The surface that this nanobody covered on translation initiation factor IF-1 from Roseibacillus persicicus was made of several strands, neighboring loops and a short stretch of helix. All structures and binding outcomes described here were computed, not measured.

Target sequence: MPTEPIVTTATVTEERDERTVYLALRNGKITLGHLAKAGLPLRPQLKPGAEVQVEMTSFDFEKARIVAVLKEAETNS

Starting nanobody: QVQLQESGGGSVQAGGSLRLSCVASGSTLGIYYMDWYRQAPGKQRELVAGISTFGVTLYGDFVKGRFTISRDNAKNTVYLQMDSLKPEDTAVYYCAAERLDYDGRVYDYWGHGTQVTVSS

Backbone model:
């Protein structure tokens, strides 16, 4: 049987640099969210409060690859 | 400090198949994503397919269904199986890898490219 991908959701908590942001996982842990080159178009949407879909890497469980933006950050009005 | 070596390119007739390989060597710990891009003369380099260390795949819209990316983690190798090739697939195909270091910095690596030519 094929193995399901390791994919989950997280919330952007803080921007870091062009390729990275900090994320809060559902369990409250802070992880480093990072973009592959193909994902750079998502970078402008990665503002605090945005919800993202991530893949956890086998290299370091404190890092997660951002694969999609599920919900943009809320706008105060 | 990551070297990428593509192989498997060549010439085929339309409808044919090719299998590209890309082997990563050197400081491969921390590679979290590998992908294939292609560039035809006069066109921008475009994503063909990518795969994560967990096997999560992504395909360019136009190539979906005809190409299949896969990887062998033990060999640090990714493959691109290209079926039902069309003359429009003629391009140089580049392997790429993305590595995350201990400090969370992202590094991009590119291979030298392998020519794929599809004749009608």
């Amino acid at each position: 049987m094929p193995t399901e991908p390791i994919v989950t959701t997280a919330t952007v908590t803080e921007e870091r640099d062009e390729r990275t942001v900090y994320l809060a996982l559902r369990n409250g842990k802070i992880t480093l969210g990072h973009l592959a080159k193909a994902g750079l178009p998502l970078r402008p949407q990665l503002k605090p409060g945005a919800e993202v879909q991530v893949e956890m890497t086998s290299f370091d469980f404190e890092k997660a690859r951002i694969v999609a933006v599920l919900k943009e950050a809320e706008t105060n009005s | 400090q990551v070297q990428l070596q593509e192989s498997g390119g060549g010439s085929v007739q339309a409808g044919g198949s090719l299998r590209l390989s890309c082997v990563a060597s050197g400081s491969t710990l921390g590679i979290y994503y590998m992908d294939w891009y292609r560039q035809a003369p006069g066109k921008q380099r475009e994503l063909v397919a990518g795969i994560s260390t967990f096997g999560v795949t992504l395909y360019g819209d136009f190539v979906k269904g005809r190409f299949t990316i896969s990887r062998d983690n033990a060999k640090n190798t990714v493959y691109l199986q290209m079926d039902s090739l069309k003359p429009e697939d003629t391009a140089v195909y580049y392997c790429a890898a993305e590595r995350l270091d201990y400090d969370g910095r992202v590094y991009d690596y590119w291979g030298h490219g392998t020519q794929v030519t599809v004749s009608s």

Residues were numbered sequentially along each chain, not by an antibody scheme. Every replacement was made in the binder, and each variant was compared with the parent sequence, the best design up to that point. The starting nanobody had no reliably predicted position on the target.

## Variant 1: S52G and F54R

Ser52 and Phe54, in CDR2, had no assignable contacts when they were replaced together. Computed binding went down. The variant also lacked a dependable pose, so no structural reason could be given.

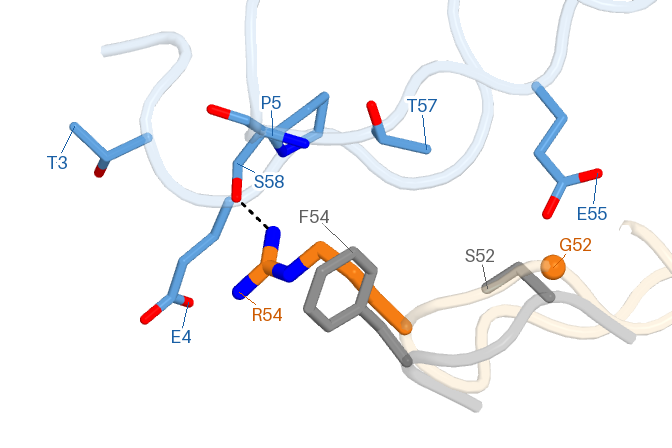
S52G and F54R near target Pro5, Glu55 and Thr57, with the old binder overlaid on the new pose (old side chains gray, new ones orange, target residues blue). The close-ups each come from a single predicted structure, whose polar contacts are dashed; the text goes by what most predictions agree on, which may be fewer bonds.

## Variant 2: Y33A

This replacement removed the ring of CDR1 Tyr33, whose partners were unknown. The calculation disfavored it, and the binder's placement remained uncertain.

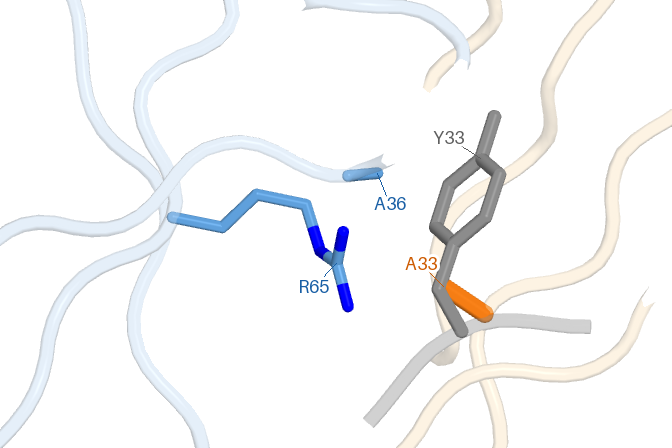
Y33A with target Ala36 and Arg65.

## Variant 3: Y33D and D101Y

Tyr33 became acidic and CDR3 Asp101 aromatic, neither having established contacts. The predicted effect was negative. Without a trustworthy pose, the cause stayed unclear.

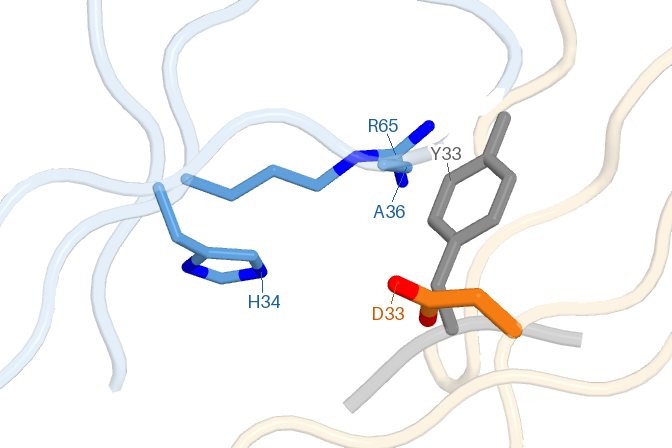
Y33D with target His34, Ala36 and Arg65.

## Variant 4: E98D

Glu98 in CDR3, likewise without known partners, was shortened by one methylene group. The modelled interaction got much stronger, and this variant became the parent sequence.

A well-defined complex appeared. Asp98 formed salt bridges with target Arg19 and Lys37, lay against Ala36 and Lys37, and hydrogen-bonded to the Lys37 backbone. Since the charge was unchanged, geometry was the likely reason: the shorter side chain could hold its carboxylate where these groups converged.

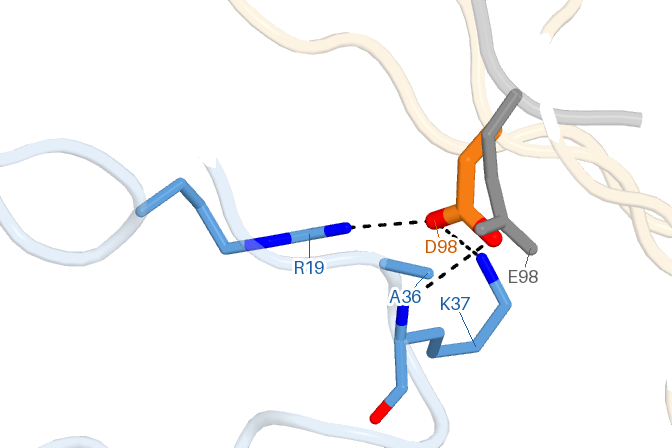
E98D with target Arg19, Ala36 and Lys37.

## Variant 5: F54P

Phe54 in CDR2 had rested against target Pro5, Glu55 and Thr57. With proline there, computed binding went up, and the replacement was carried forward. Pro54 kept the contacts with Pro5 and Glu55 but lost Thr57. Contacts alone did not explain the gain, though proline may have stiffened the loop in a useful shape.

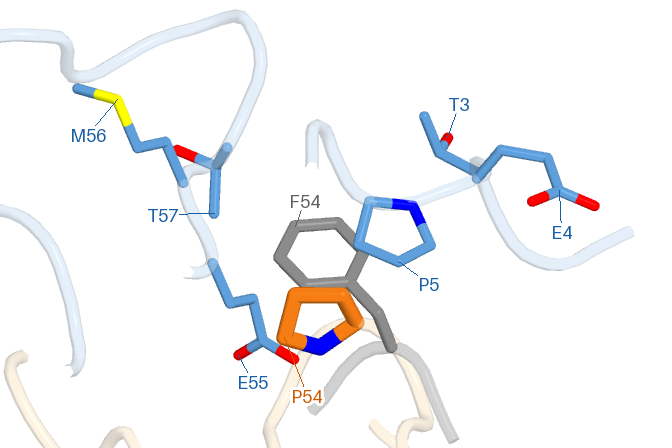
F54P with target Pro5, Glu55 and Thr57.

## Variant 6: S52E

Ser52 had hydrogen-bonded to target Glu55. Glutamate in its place was strongly disfavored by the calculation, and the pose became uncertain. A small hydrogen-bond donor had given way to a longer acid, which Glu55 probably repelled.

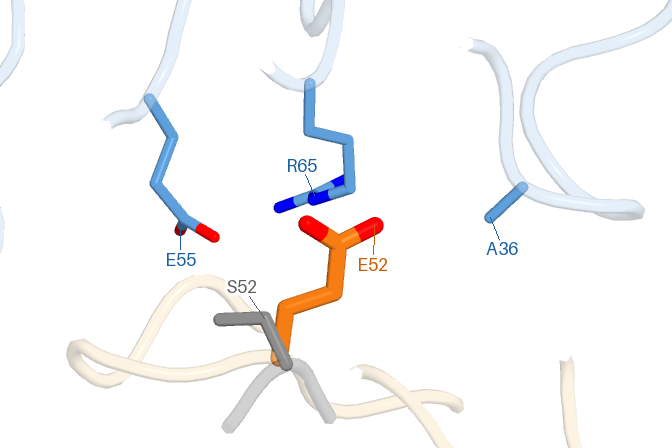
S52E, overlaid on the parent's pose, with target Ala36, Glu55 and Arg65.

## Variant 7: D108N

Asp108 in CDR3 had formed salt bridges with target Arg19 and Lys37 and also lay against Lys37. Asparagine made the modelled interaction far weaker, leaving no reliable placement. Because the two side chains are nearly the same shape, the lost charge was the likely cause.

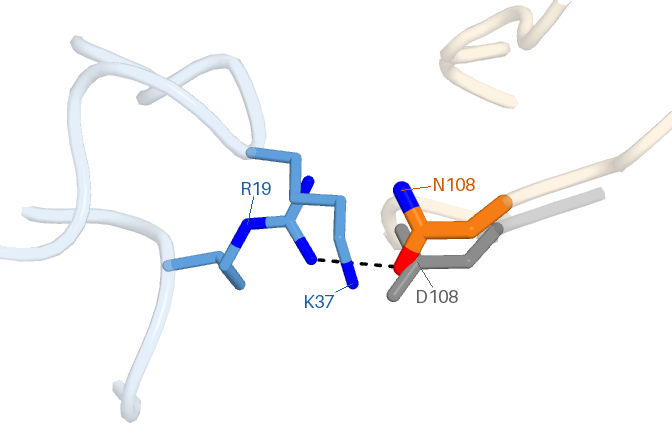
D108N with target Arg19 and Lys37.

## Variant 8: D108Q

The same aspartate, partner of target Arg19 and Lys37, was changed to glutamine. Computed binding fell sharply and the pose was lost. Extra reach apparently could not make a neutral amide substitute for a carboxylate.

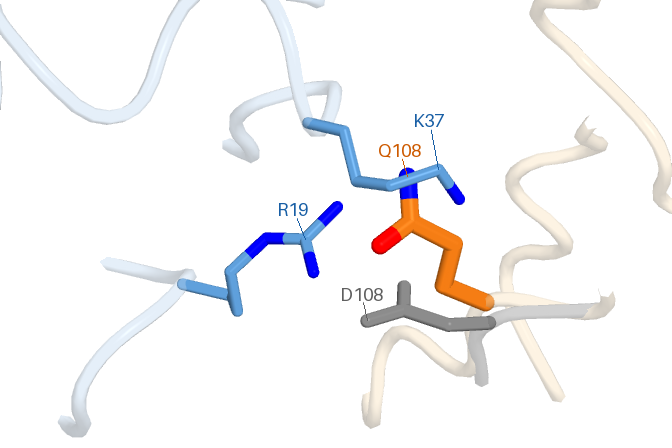
D108Q, overlaid on the parent's pose, with target Arg19 and Lys37.

## Variant 9: D98V

Valine replaced Asp98, which had bridged target Arg19 and Lys37 and touched Ala36. The predicted effect was strongly negative, with no dependable complex. Valine could supply neither salt bridges nor a side-chain hydrogen bond. Together with the earlier glutamate, this suggested that both charge and length mattered.

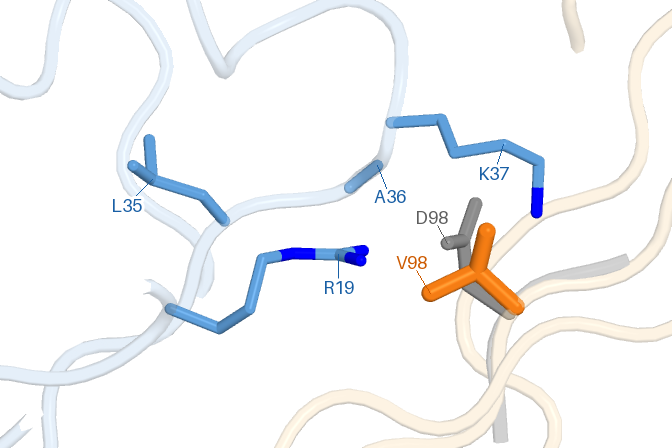
D98V, overlaid on the parent's pose, with target Arg19, Ala36 and Lys37.

## Variant 10: L100D

Leu100 in CDR3 had nestled against target His34 and Lys63. The calculation heavily disfavored aspartate, and the binder could no longer be placed. A nearby lysine does not guarantee a useful salt bridge: leucine had probably used the nonpolar parts of these side chains, which a short acid would cover poorly.

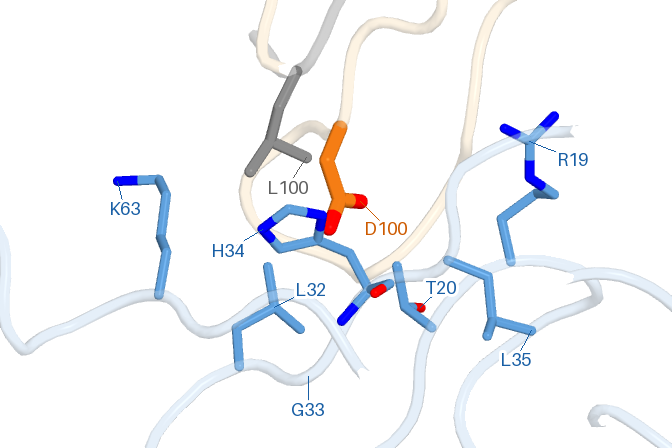
L100D, overlaid on the parent's pose, with target Leu32, His34 and Lys63.

## Variant 11: Y32F and V56S

Tyr32 in CDR1 had contacted target His34, Leu35, Ala36 and Arg65, and hydrogen-bonded to the Leu35 backbone. Val56 in CDR2 had touched target Pro5 and Glu55. With both replaced, computed binding rose greatly, giving a new parent sequence.

Phe32 kept the ring's packing without the hydrogen bond, while Ser56 traded packing for a hydrogen bond to Glu55. Elsewhere, binder Asp35 and Arg105 gained salt bridges to target Lys37 and Asp17, respectively. Lys37 lost its salt bridge to binder Asp108 and its hydrogen bond to the backbone of binder Ala97. The interface may have settled into a better fit, but neither replacement could be credited alone.

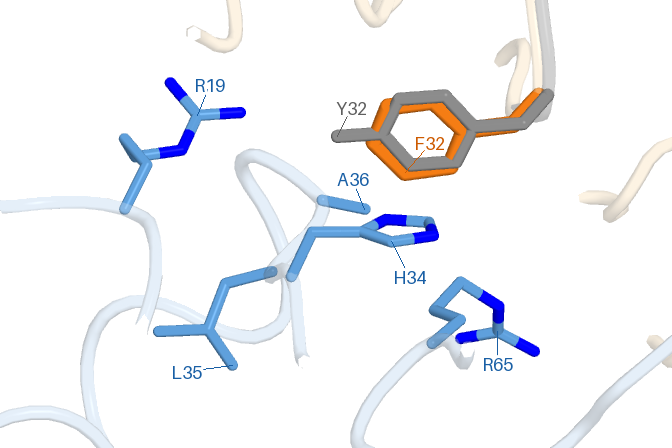
Y32F with target His34, Leu35, Ala36 and Arg65.

## Variant 12: L100I and Y107N

Leu100 now touched target Leu32, His34 and Lys63, whereas CDR3 Tyr107 had no persistent partner. The predicted effect of replacing both was about neutral, so the parent stayed. Ile100 retained His34 and Lys63 but not Leu32, Asn107 made no lasting contact, and binder Arg105 lost its salt bridge. Isoleucine seemingly preserved enough nonpolar packing.

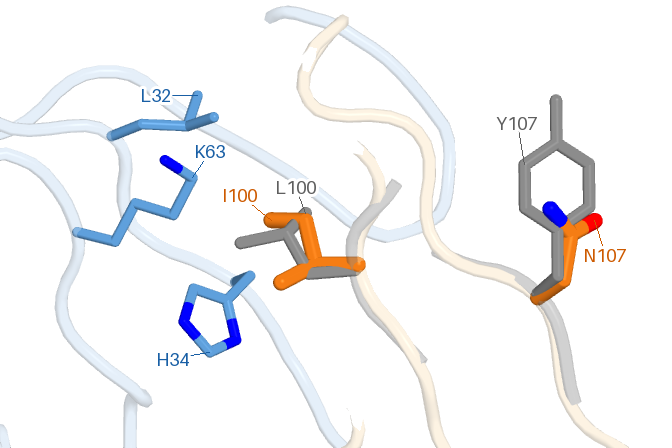
L100I and Y107N with target Leu32, His34 and Lys63.

## Variant 13: D35W

Asp35 in CDR1 had formed a salt bridge with target Lys37. Tryptophan weakened the modelled interaction severely and left the pose unresolved. Lost charge, crowding by the large ring, or both could have been responsible.

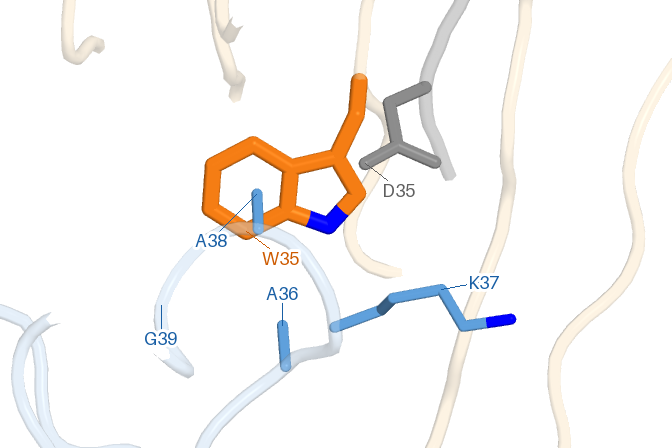
D35W with target Ala36, Lys37 and Ala38.

## Variant 14: L58E and R105S

Leu58 in CDR2 had only grazed target Ala38, while CDR3 Arg105 had paired with target Asp17. After both replacements, computed binding was essentially unchanged, and neither was kept. Glu58 still just reached Ala38, and Ser105 brushed target Arg16. The Asp17 salt bridge therefore appeared dispensable.

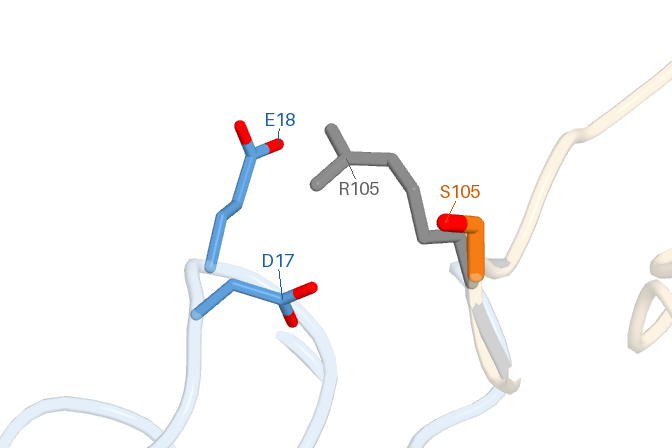
R105S with target Asp17 and Glu18.

## Variant 15: Y107N

Tyr107, which had no regular contact with the target, was replaced on its own. The calculation showed no real preference, and the parent was retained. Asn107 also stayed clear of the target. The salt bridge from binder Arg105 to target Asp17 disappeared again, further suggesting that it contributed little.

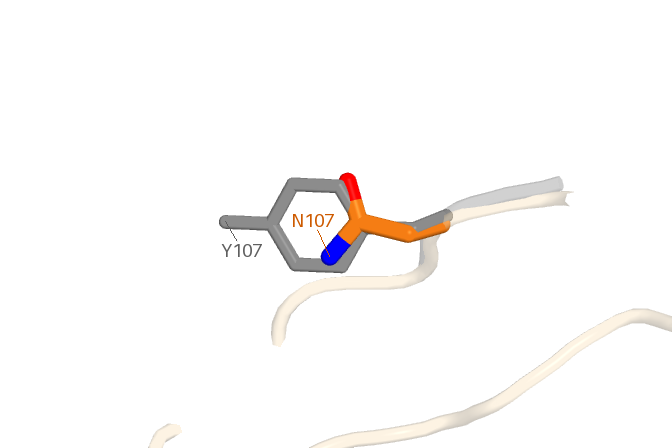
Y107N, with no target residue close enough to draw.

## Variant 16: Y102R

Tyr102 in CDR3 also lacked a lasting partner. With arginine, the modelled interaction stayed about level, and the replacement was not adopted. Arg102 found no steady contact either, which probably explained the tolerance.

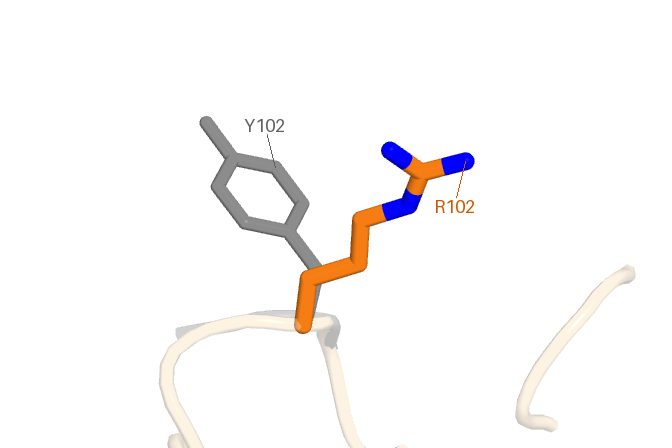
Y102R, with no target residue near enough to show.

## Variant 17: L100N and V106D

Leu100 had lain against target Leu32, His34 and Lys63, and CDR3 Val106 against target Arg19. Making both polar sent computed binding steeply down, with no credible pose. Loss of nonpolar packing was a plausible reason, although the two effects could not be separated.

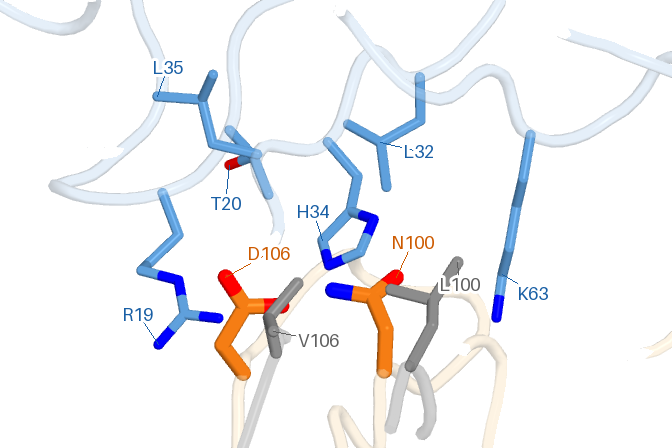
L100N and V106D with target Arg19, Leu32, His34 and Lys63.

## Variant 18: L58E and L100I

These replacements combined the position skimming target Ala38 with the one touching Leu32, His34 and Lys63. The predicted effect was negligible, and the parent remained. Glu58 stayed marginal, and Ile100 again lost only Leu32. The salt bridges of binder Asp35 and Arg105 both vanished, hinting that bulk, and not just lost charge, had counted against D35W.

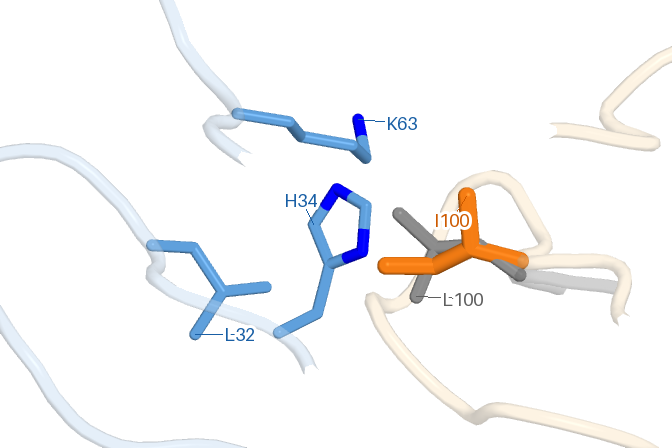
L100I with target Leu32, His34 and Lys63.

## Variant 19: L100K

Lysine replaced the leucine that packed against target Leu32, His34 and Lys63. It was strongly disfavored by the calculation, and the pose became unreliable. Repulsion from Lys63 may have contributed, but aspartate had also fared badly, so a need for nonpolar packing better explained the series.

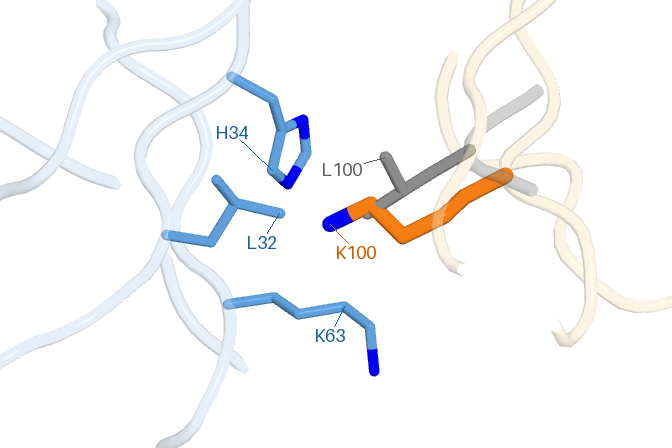
L100K, overlaid on the parent's pose, with target Leu32, His34 and Lys63.

## What the target asked of a binder

The best design overall was variant 11, carrying Y32F, F54P, V56S and E98D. Its predicted binding was far stronger than that of the starting nanobody, and its modelled interface was well defined.

Final sequence: QVQLQESGGGSVQAGGSLRLSCVASGSTLGIFYMDWYRQAPGKQRELVAGISTPGSTLYGDFVKGRFTISRDNAKNTVYLQMDSLKPEDTAVYYCAADRLDYDGRVYDYWGHGTQVTVSS

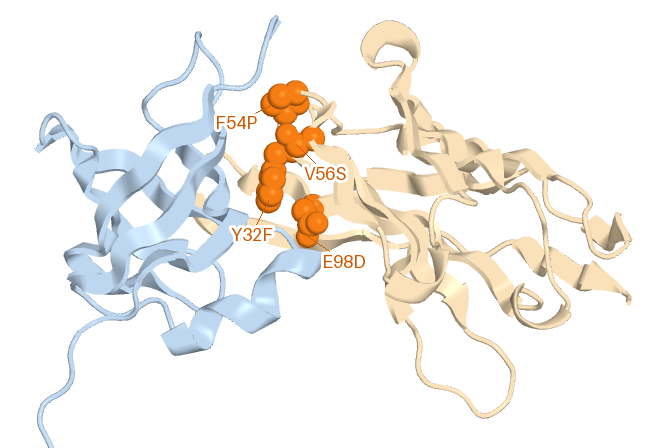
The whole final complex, with the target pale blue, the binder pale orange and side chains that differ from the start as orange spheres.

The predictions favored acidic side chains facing target Arg19 and Lys37: aspartate specifically at binder position 98, and a retained negative charge at 108. Binder Asp35 and the framework residues Tyr37 and Trp110 also surrounded Lys37.

Nearby, the calculations preferred leucine or isoleucine at position 100, against target His34 and Lys63. The rings of binder Phe32 and Tyr33 covered target Ala36 and Arg65. Around target Glu55, the favored design placed small hydrogen-bond donors, Ser52 and Ser56, with Pro54 between them. Binder positions 58, 102, 105 and 107 tolerated the replacements tried, without predicted gain.

The changes to avoid, according to the predictions, were neutralizing position 98 or 108, lengthening Asp98, placing either charge at 100, putting a bulky ring at 35, and setting an acid at 52 opposite target Glu55.